Antibody Fv design against a Panagrolaimus BTB domain-containing protein

Target sequence: MKEKSDNCVEIIEFNPEIVEKMIEFCESDDIKEYENCEEDLFKIAHKYEILVLMEFAVEKMAESLSFSNIEARLQIANLYDLKEFKKWCMQFVFRNNIEIEY

Starting heavy (HC) and light (LC) variable domains, each numbered sequentially: VH: EVQLVESGPALVKPTQTLTLTCSFSGFSLSTDNLEVSWIRQPPGKALEWLALIVDIDDFEYITYSSSLKTRLTISKDTSKSQVVLTMTNMDPVDTATYYCARTPLGGRIRSTDFDLWGRGTLVTVSS VL: QPVLTQPPSASGTPGQRVTISCSGSSSNGGFPRVSWYQQVPGTAPKLLIYGNDKRPSGVPDRFSGSKSATSASLAISGLQSEDEADYYCAARSRVPGEFAVFGGGTKLTVL

Here is the predicted structure of the unmutated complex.
């Protein structure tokens, strides 16, 4: 498959660090330092349809749920129709008696 | 029009098990999201929350007042459009009006805004 | 279990403004979001205010709610004889696994 006419497409909507982590994953099927990048990794993987990276990012988002990130992660689950991840988020919400607007 | 109606015995003896039902009309328990509580009020006293049952997009959750947890069971009967509360080992201090009440799910999860109440059913535990 | 404290009674004359407080232990996040209920004797409670200050459809605008860092307040302006009722605040419980807690209630008398 040929890329479009500009092989030097710059990905400006994502932090360069996240782009490098996406490339690392595509080359090695792993990312060594992903803490605090889980949501951005999911978003970049979704945009470029990298299914294995999407699954990796969802797993890492689920493992790191916290009071500070639960609203954002539930919104991602709803927006991208991630049914199993949504149930995981809702279990966290109800177990901790958290009130969320979304 | 959505309505909740409580039903159950008006009189129970000490040590008996109380079974209360909350019947719904105007929505379907088989396809609609559910967030319903049981709340009681002893005569002349304050409201007390007892139990919650949630069924949202195939997510189910149940929880109870910690002081009454060992005596309470809440469940859903989809075929009858009912929520059922069972309370074991009844005592005269459990004499109260028992309500079922709904919290809305739109825009908020785990809201305590009880926007729809049944009329209540008085349960008297004899001495 | 967390306690929401309300005065046991309040009173006013027709046309006046009355406030009913709801207070309790604050946490690092401050005083929780509250809802308010009106209960006319012999009837079920009715939702009056939710989200601290919002009115459901059908509730007159003379009922209003507010919240500070340490308490919540229900205000009734233009007091009418039919406002004579019990009023309860409610909030989410801070006890893990529990859901809701109610205040002890305030009996409002219209003189």
């Amino acid at each position: 498959m040929k890329e479009k006419s500009d092989n030097c497409v710059e990905i400006i909507e994502f932090n360069p660090e996240i782009v490098e982590k996406m490339i690392e994953f595509c080359e090695s099927d792993d990312i060594k330092e992903y803490e605090n990048c889980e949501e951005d990794l999911f978003k970049i993987a979704h945009k470029y349809e990298i299914l294995v990276l999407m699954e990796f990012a969802v797993e890492k988002m689920a493992e790191s749920l916290s009071f500070s990130n639960i609203e954002a992660r539930l919104q991602i689950a709803n927006l991208y129709d991630l049914k199993e991840f949504k149930k995981w988020c809702m279990q966290f919400v109800f177990r901790n008696n958290i009130e969320i607007e979304y | 029009e959505v309505q909740l109606v409580e039903s159950g015995p008006a009189l129970v003896k000490p040590t008996q098990t109380l079974t209360l039902t909350c019947s719904f009309s105007g929505f379907s328990l088989s396809t609609d999201n559910l967030e319903v509580s049981w709340i009681r009020q002893p005569p002349g006293k304050a409201l007390e929350w007892l139990a919650l049952i949630v069924d949202i997009d195939d997510f189910e959750y149940i929880t109870y007042s910690s002081s009454l947890k060992t005596r309470l069971t809440i469940s859903k009967d989809t075929s009858k459009s009912q929520v059922v509360l069972t309370m074991t080992n009844m005592d005269p201090v459990d004499t109260a009006t028992y309500y079922c009440a709904r919290t809305p799910l739109g825009g908020r999860i785990r809201s305590t805004d009880f926007d729809l109440w049944g009329r209540g059913t008085l349960v008297t535990v004899s001495s | 279990q967390p306690v929401l404290t309300q005065p046991p009674s309040a009173s006013g004359t027709p046309g006046q403004r009355v406030t009913i407080s709801c207070s309790g232990s604050s946490s690092n996040g401050g005083f929780p979001r509250v809802s308010w209920y009106q209960q006319v004797p012999g009837t079920a409670p009715k939702l009056l205010i939710y989200g601290n200050d919002k009115r459901p459809s059908g509730v007159p605008d003379r009922f209003s709610g507010s919240k500070s860092a340490t308490s919540a307040s229900l205000a009734i302006s233009g007091l009418q004889s039919e406002d004579e009722a019990d009023y309860y605040c409610a909030a989410r419980s801070r006890v893990p696994g529990e859901f809701a807690v109610f205040g002890g209630g305030t009996k409002l008398t219209v003189l």

All structures and binding outcomes here are computed predictions, not measurements.

1. Consider HC Y61A/R110T with LC R33Y, which is predicted to leave binding about the same. HC A61 still touches target F94 but loses the tyrosine's hydrogen bond to its backbone. HC T110 bonds to the backbone of target I98 instead of to N97, and LC Y33 replaces a salt bridge to target E99 with packing. The original polar contacts appear replaceable, and the starting design remains the baseline.

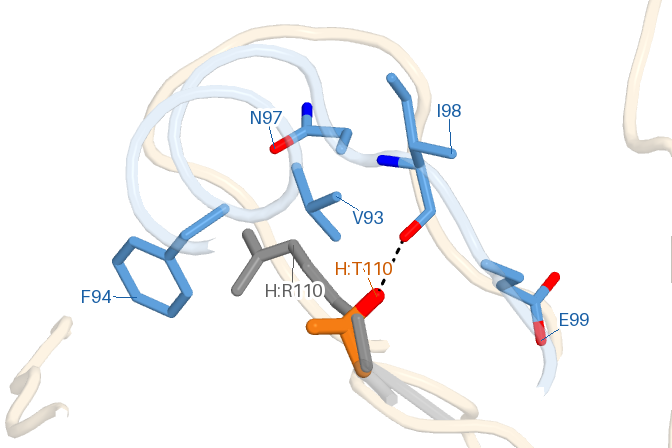
HC R110T near target F94, N97 and I98, with the old side chain gray, the new one orange and target residues blue. Each close-up shows one of several predicted models, with close polar atoms joined by dashes; the text goes by what most predictions agree on, which may be fewer bonds.

2. With HC V54Y/S111T, predicted affinity falls below the baseline. HC V54, in CDR-H2, normally rests against target F94, while HC S111, in CDR-H3, only grazes target E99. The mutant cannot be placed reliably, so its contacts are unknown, but tyrosine may be too bulky for the space beside F94.

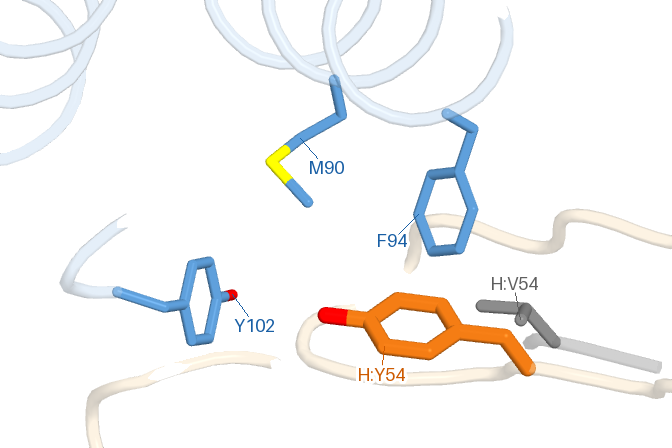
HC V54Y with target M90, F94 and Y102.

3. Introducing HC D58R/F59T/I109L lowers predicted affinity. HC F59 covers target K87, M90, Q91 and F94 along a helix, and HC I109 meets target V93, F94 and Y102. No dependable model of the complex emerges. Plausibly, threonine covers too little, leucine branches in an unsuitable place, or the new arginine repels target K87.

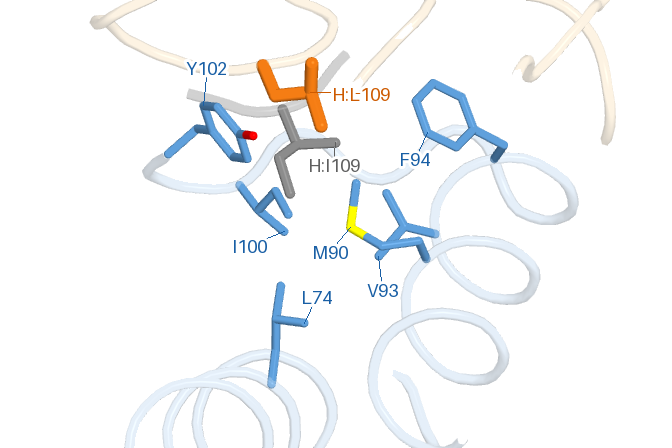
HC I109L with target V93, F94, I100 and Y102.

4. HC D57S/S111G with LC F99I is predicted to destabilize the complex. Serine cannot keep the salt bridge from HC D57 to target K86, whereas HC S111 and LC F99 only brush the target. The lost charge is a reasonable suspect, though the mutant's placement is too uncertain to confirm it.

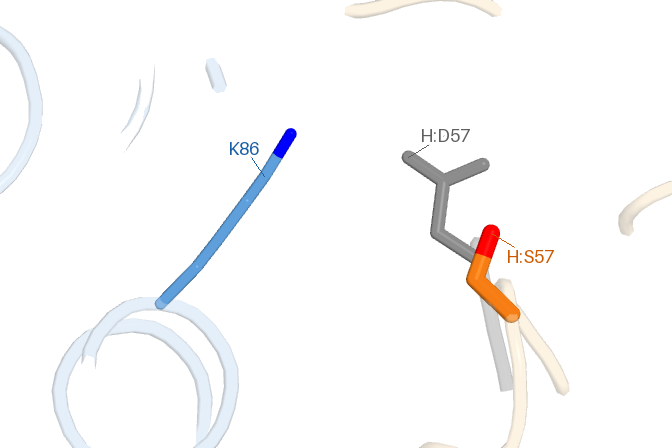
HC D57S with target K86.

5. Binding after HC I56V/F59L/R110V is expected to weaken. All three original residues touch target F94, and HC R110 also hydrogen-bonds to target N97. The mutant has no trustworthy bound model, but each replacement is smaller, so together they may leave F94 poorly covered.

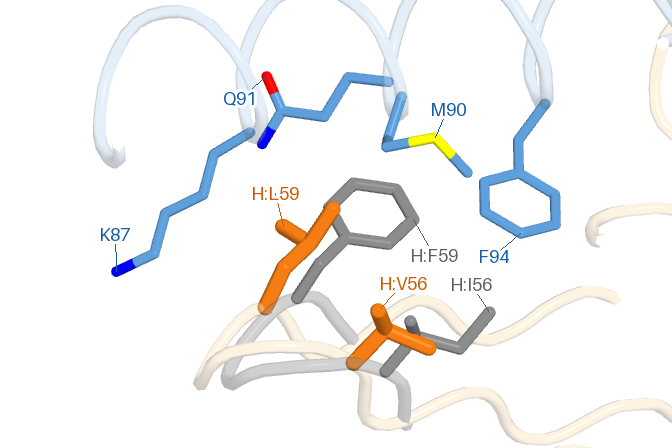
HC F59L/I56V with target K87, M90, Q91 and F94.

6. Consider HC F59G/G107R with LC S93Y, which is predicted to bind far worse. It strips the ring from the target helix and adds bulk at two residues whose backbones form hydrogen bonds, HC G107 to target Y102 and LC S93 to target N97. Either a cavity or crowding could be responsible, and no reliable structure is available to decide.

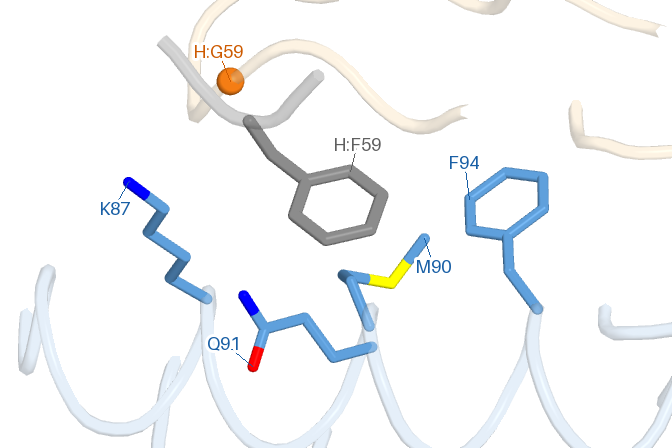
HC F59G with target K87, M90, Q91 and F94.

7. With HC R110F and LC E98N, predicted affinity stays near the baseline. HC F110 lies against target V93 and F94, and both mutated positions give up hydrogen bonds to target N97. Target F94 gains HC L52 and T63 as neighbors but loses HC V54, F59 and I109. The new ring seems to rearrange the packing without improving it, and the baseline is kept.

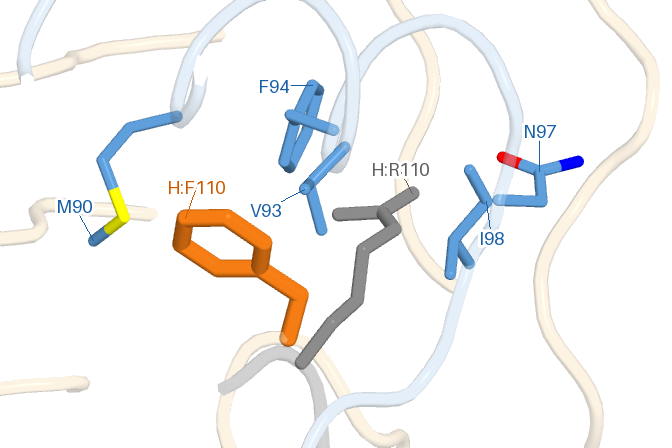
HC R110F with target V93, F94 and N97.

8. Introducing HC G107V/I109V with LC E98L reduces predicted affinity. In the baseline, HC G107 and I109 pair backbone to backbone with target Y102 and I100, and the LC E98 backbone bonds to target N97. The mutant's binding mode is unresolved. Valine may restrict the loop at HC 107 or underfill the space at HC 109.

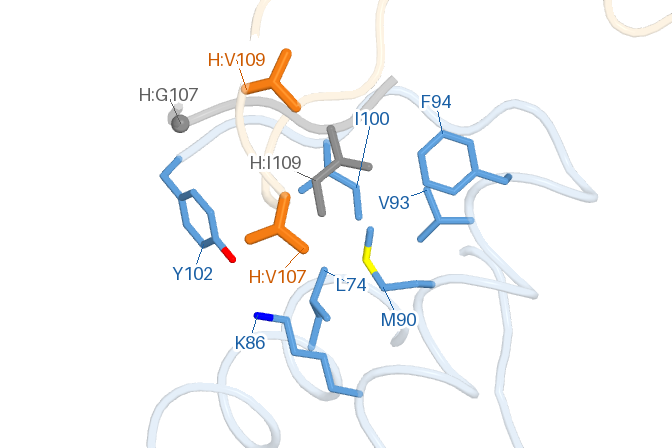
HC I109V/G107V with target V93, F94, I100 and Y102.

9. HC S30A with LC R92L is predicted to stabilize the complex, and this mutant becomes the baseline. In CDR-L3, LC L92 trades arginine's hydrogen bond to the target N97 backbone for packing against N97 and E99. HC I109 gains contact with target E99 and E101, although the HC D57 salt bridge and HC G107 backbone bond disappear. HC 30 stays off the interface, so a better fit by leucine is the likelier cause, but neither mutation is tested alone.

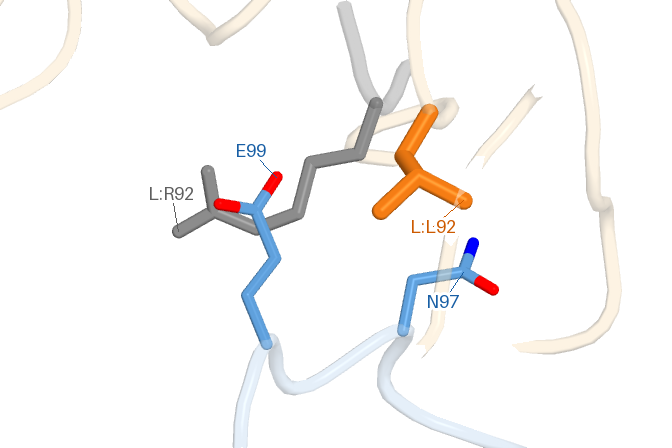
LC R92L with target N97 and E99.

10. Binding after HC R110N with LC F31A/E98G is predicted to improve, and all three mutations join the baseline. HC N110 keeps contact with target F94 and I98 and hydrogen-bonds to the I98 backbone instead of to N97. LC G98 loses its bond to target N97, and LC 31 makes no lasting contact before or after. HC E35 now reaches target F94, and the HC D57 salt bridge and HC G107 backbone bond return. Smaller side chains may let the loops settle, but the credit is shared.

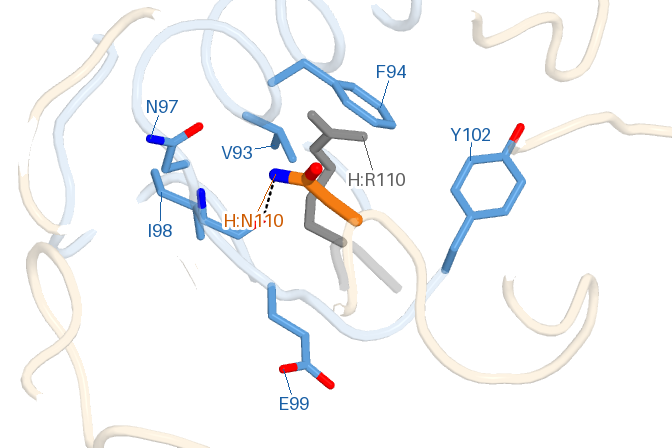
HC R110N with target F94, N97 and I98.

11. Consider HC R108S/S111G with LC G98N, which is predicted to weaken binding. In the baseline, HC R108 forms salt bridges with target E99 and E101 and lies against I100. Serine retains only packing and a hydrogen bond with E99, and HC G111 scarcely reaches that residue. LC N98 regains a backbone bond to target N97, apparently too little to offset the lost charge pairing.

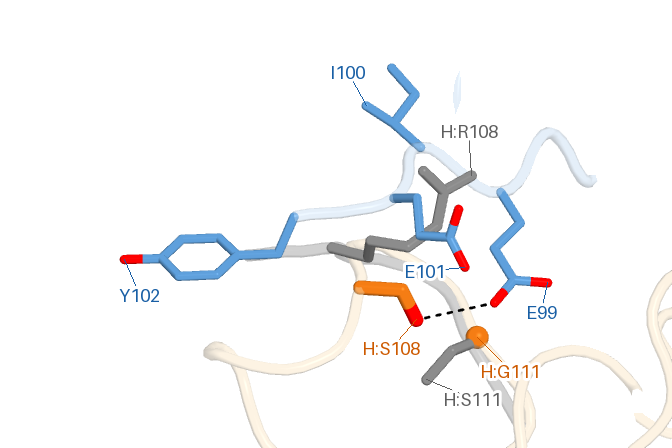
HC R108S/S111G with target E99, I100 and E101.

12. With HC D58K/R108E and LC V95F, predicted affinity drops far below the baseline. The mutant has no credible bound structure, but repulsion is a likely factor: HC E108 would face target E99 and E101, and HC K58 would sit near target K87. Phenylalanine could also disturb the LC V95 backbone bond to target N97.

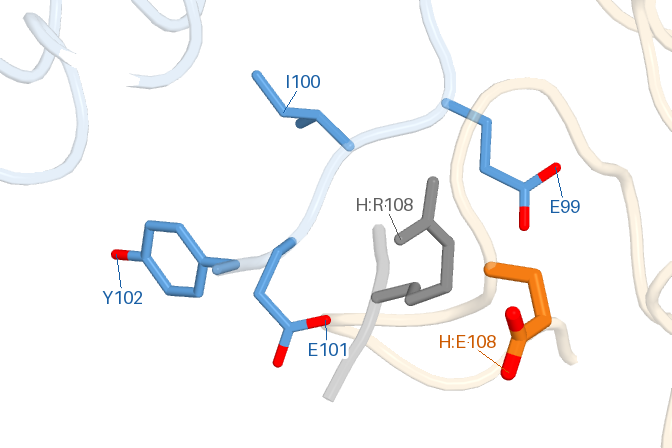
HC R108E with target E99 and E101, the mutant laid onto the baseline's pose.

13. Introducing HC F59H with LC G97R sharply lowers predicted affinity. Histidine keeps a ring at HC 59, but a smaller, more polar one that may suit target M90 and F94 poorly. Arginine adds bulk and positive charge where LC G97 skims target R95 and N97. The modeled placement is too doubtful to separate these effects.

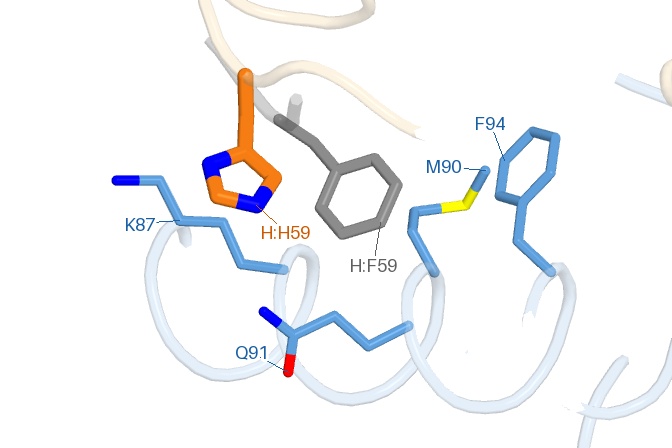
HC F59H with target K87, M90, Q91 and F94.

14. HC D57T with LC N28I/L92D is predicted to destabilize the complex severely. HC T57 loses the salt bridge to target K86 and the hydrogen bond to Y102. LC I28, in CDR-L1, loses asparagine's contact with target F67 and its bond to the N96 backbone. LC D92 no longer rests against target E99, perhaps through charge repulsion. A restored salt bridge from LC R33 to target E99 does not compensate.

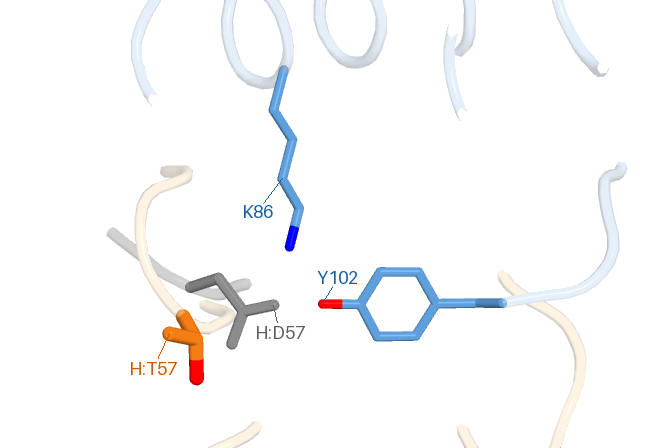
HC D57T with target K86 and Y102.

15. Binding after HC A30S/E35Q with LC G29I is expected to be much weaker. HC Q35, in CDR-H1, loses glutamate's contact with target F94, and HC F59 separates from target M90, Q91 and F94. Neither HC 30 nor LC 29 holds a contact before or after, so the direct contacts explain little. Altered loop shapes may be shifting the interface.

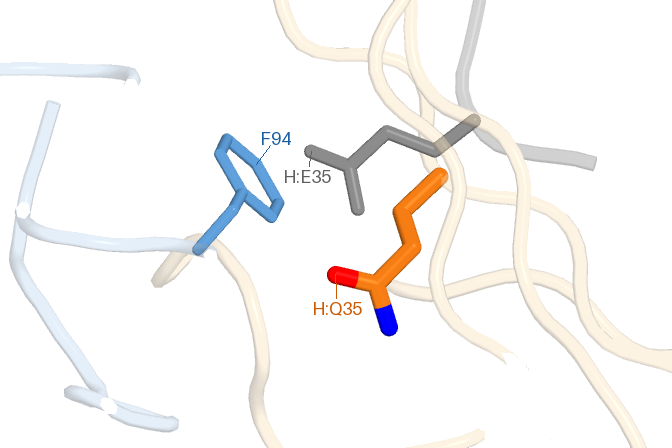
HC E35Q with target F94.

16. Consider HC Y61W/I109N, which is predicted to reduce binding. HC W61 adds target Q91 to its contacts with F94 and R95. HC N109, however, loses isoleucine's packing with target M90, F94, I100 and Y102 and its backbone bond to I100. The HC D57 salt bridge also breaks. A polar amide in this hydrophobic site probably outweighs any benefit from tryptophan.

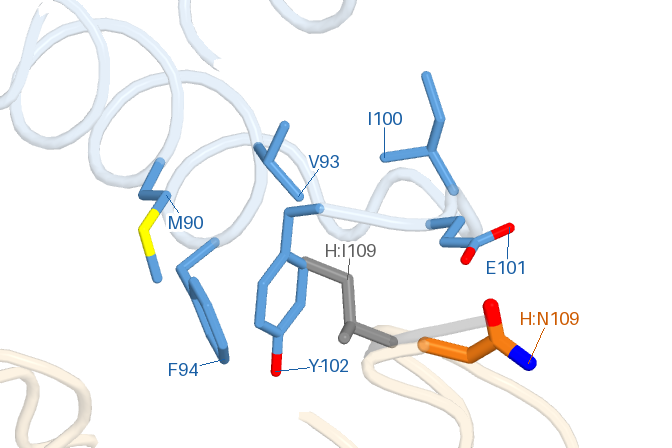
HC I109N with target M90, F94, I100 and Y102.

17. With HC L52N/I109M, predicted affinity falls steeply. HC M109 keeps most of isoleucine's contacts, including the backbone bond, but loses target M90. HC E35 also leaves target F94, and LC N28 loses its bond to target N96. These modest changes do not fully explain the drop. HC 52 makes no stable target contact, so asparagine there may act by unsettling the Fv itself.

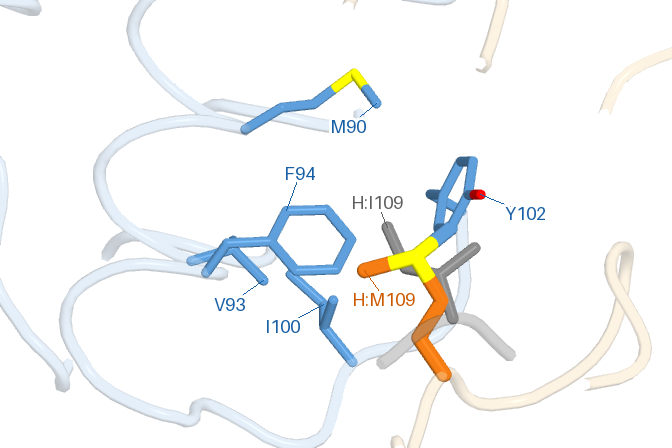
HC I109M with target M90, F94, I100 and Y102.

The best design overall is mutant 10, which carries HC S30A/R110N and LC F31A/R92L/E98G. It is predicted to bind far better than the starting design, with moderate confidence in the modeled interface.

Final sequence: VH: EVQLVESGPALVKPTQTLTLTCSFSGFSLATDNLEVSWIRQPPGKALEWLALIVDIDDFEYITYSSSLKTRLTISKDTSKSQVVLTMTNMDPVDTATYYCARTPLGGRINSTDFDLWGRGTLVTVSS VL: QPVLTQPPSASGTPGQRVTISCSGSSSNGGAPRVSWYQQVPGTAPKLLIYGNDKRPSGVPDRFSGSKSATSASLAISGLQSEDEADYYCAALSRVPGGFAVFGGGTKLTVL

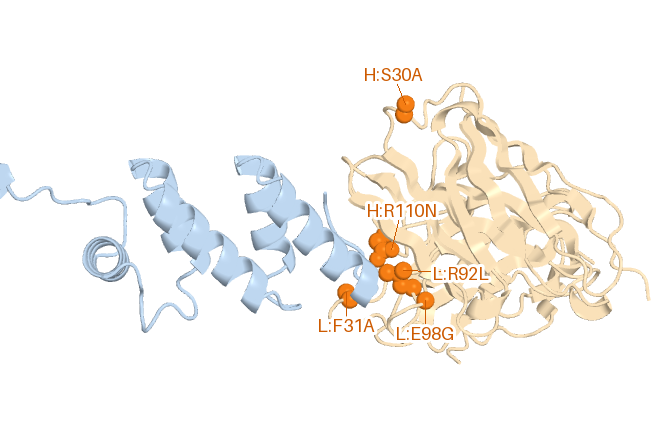
The final complex, with the target pale blue, the binder pale orange and side chains that differ from the start as orange spheres.

The predictions favor close hydrophobic cover over target M90 and F94, supplied by HC V54, I56, F59 and I109. Every mutant that replaces F59 or I109 fares worse, even with a similar side chain, though always alongside other mutations. They also favor matched charges: aspartate at HC 57 facing target K86, and arginine at HC 108 facing target E99 and E101. Glycine at HC 107 and isoleucine at HC 109 provide backbone pairing with target Y102 and I100.

Around the target loop from N96 to E99, the favored combination is leucine at LC 92, asparagine at HC 110 and LC 28, and backbone bonds from LC S93 and V95. HC 110 and LC 98 appear the most tolerant of change. The models argue against acidic residues facing target E99, added basic residues near K87 or R95, polar replacements at HC 59 or 109, and extra bulk at HC 54 or 107.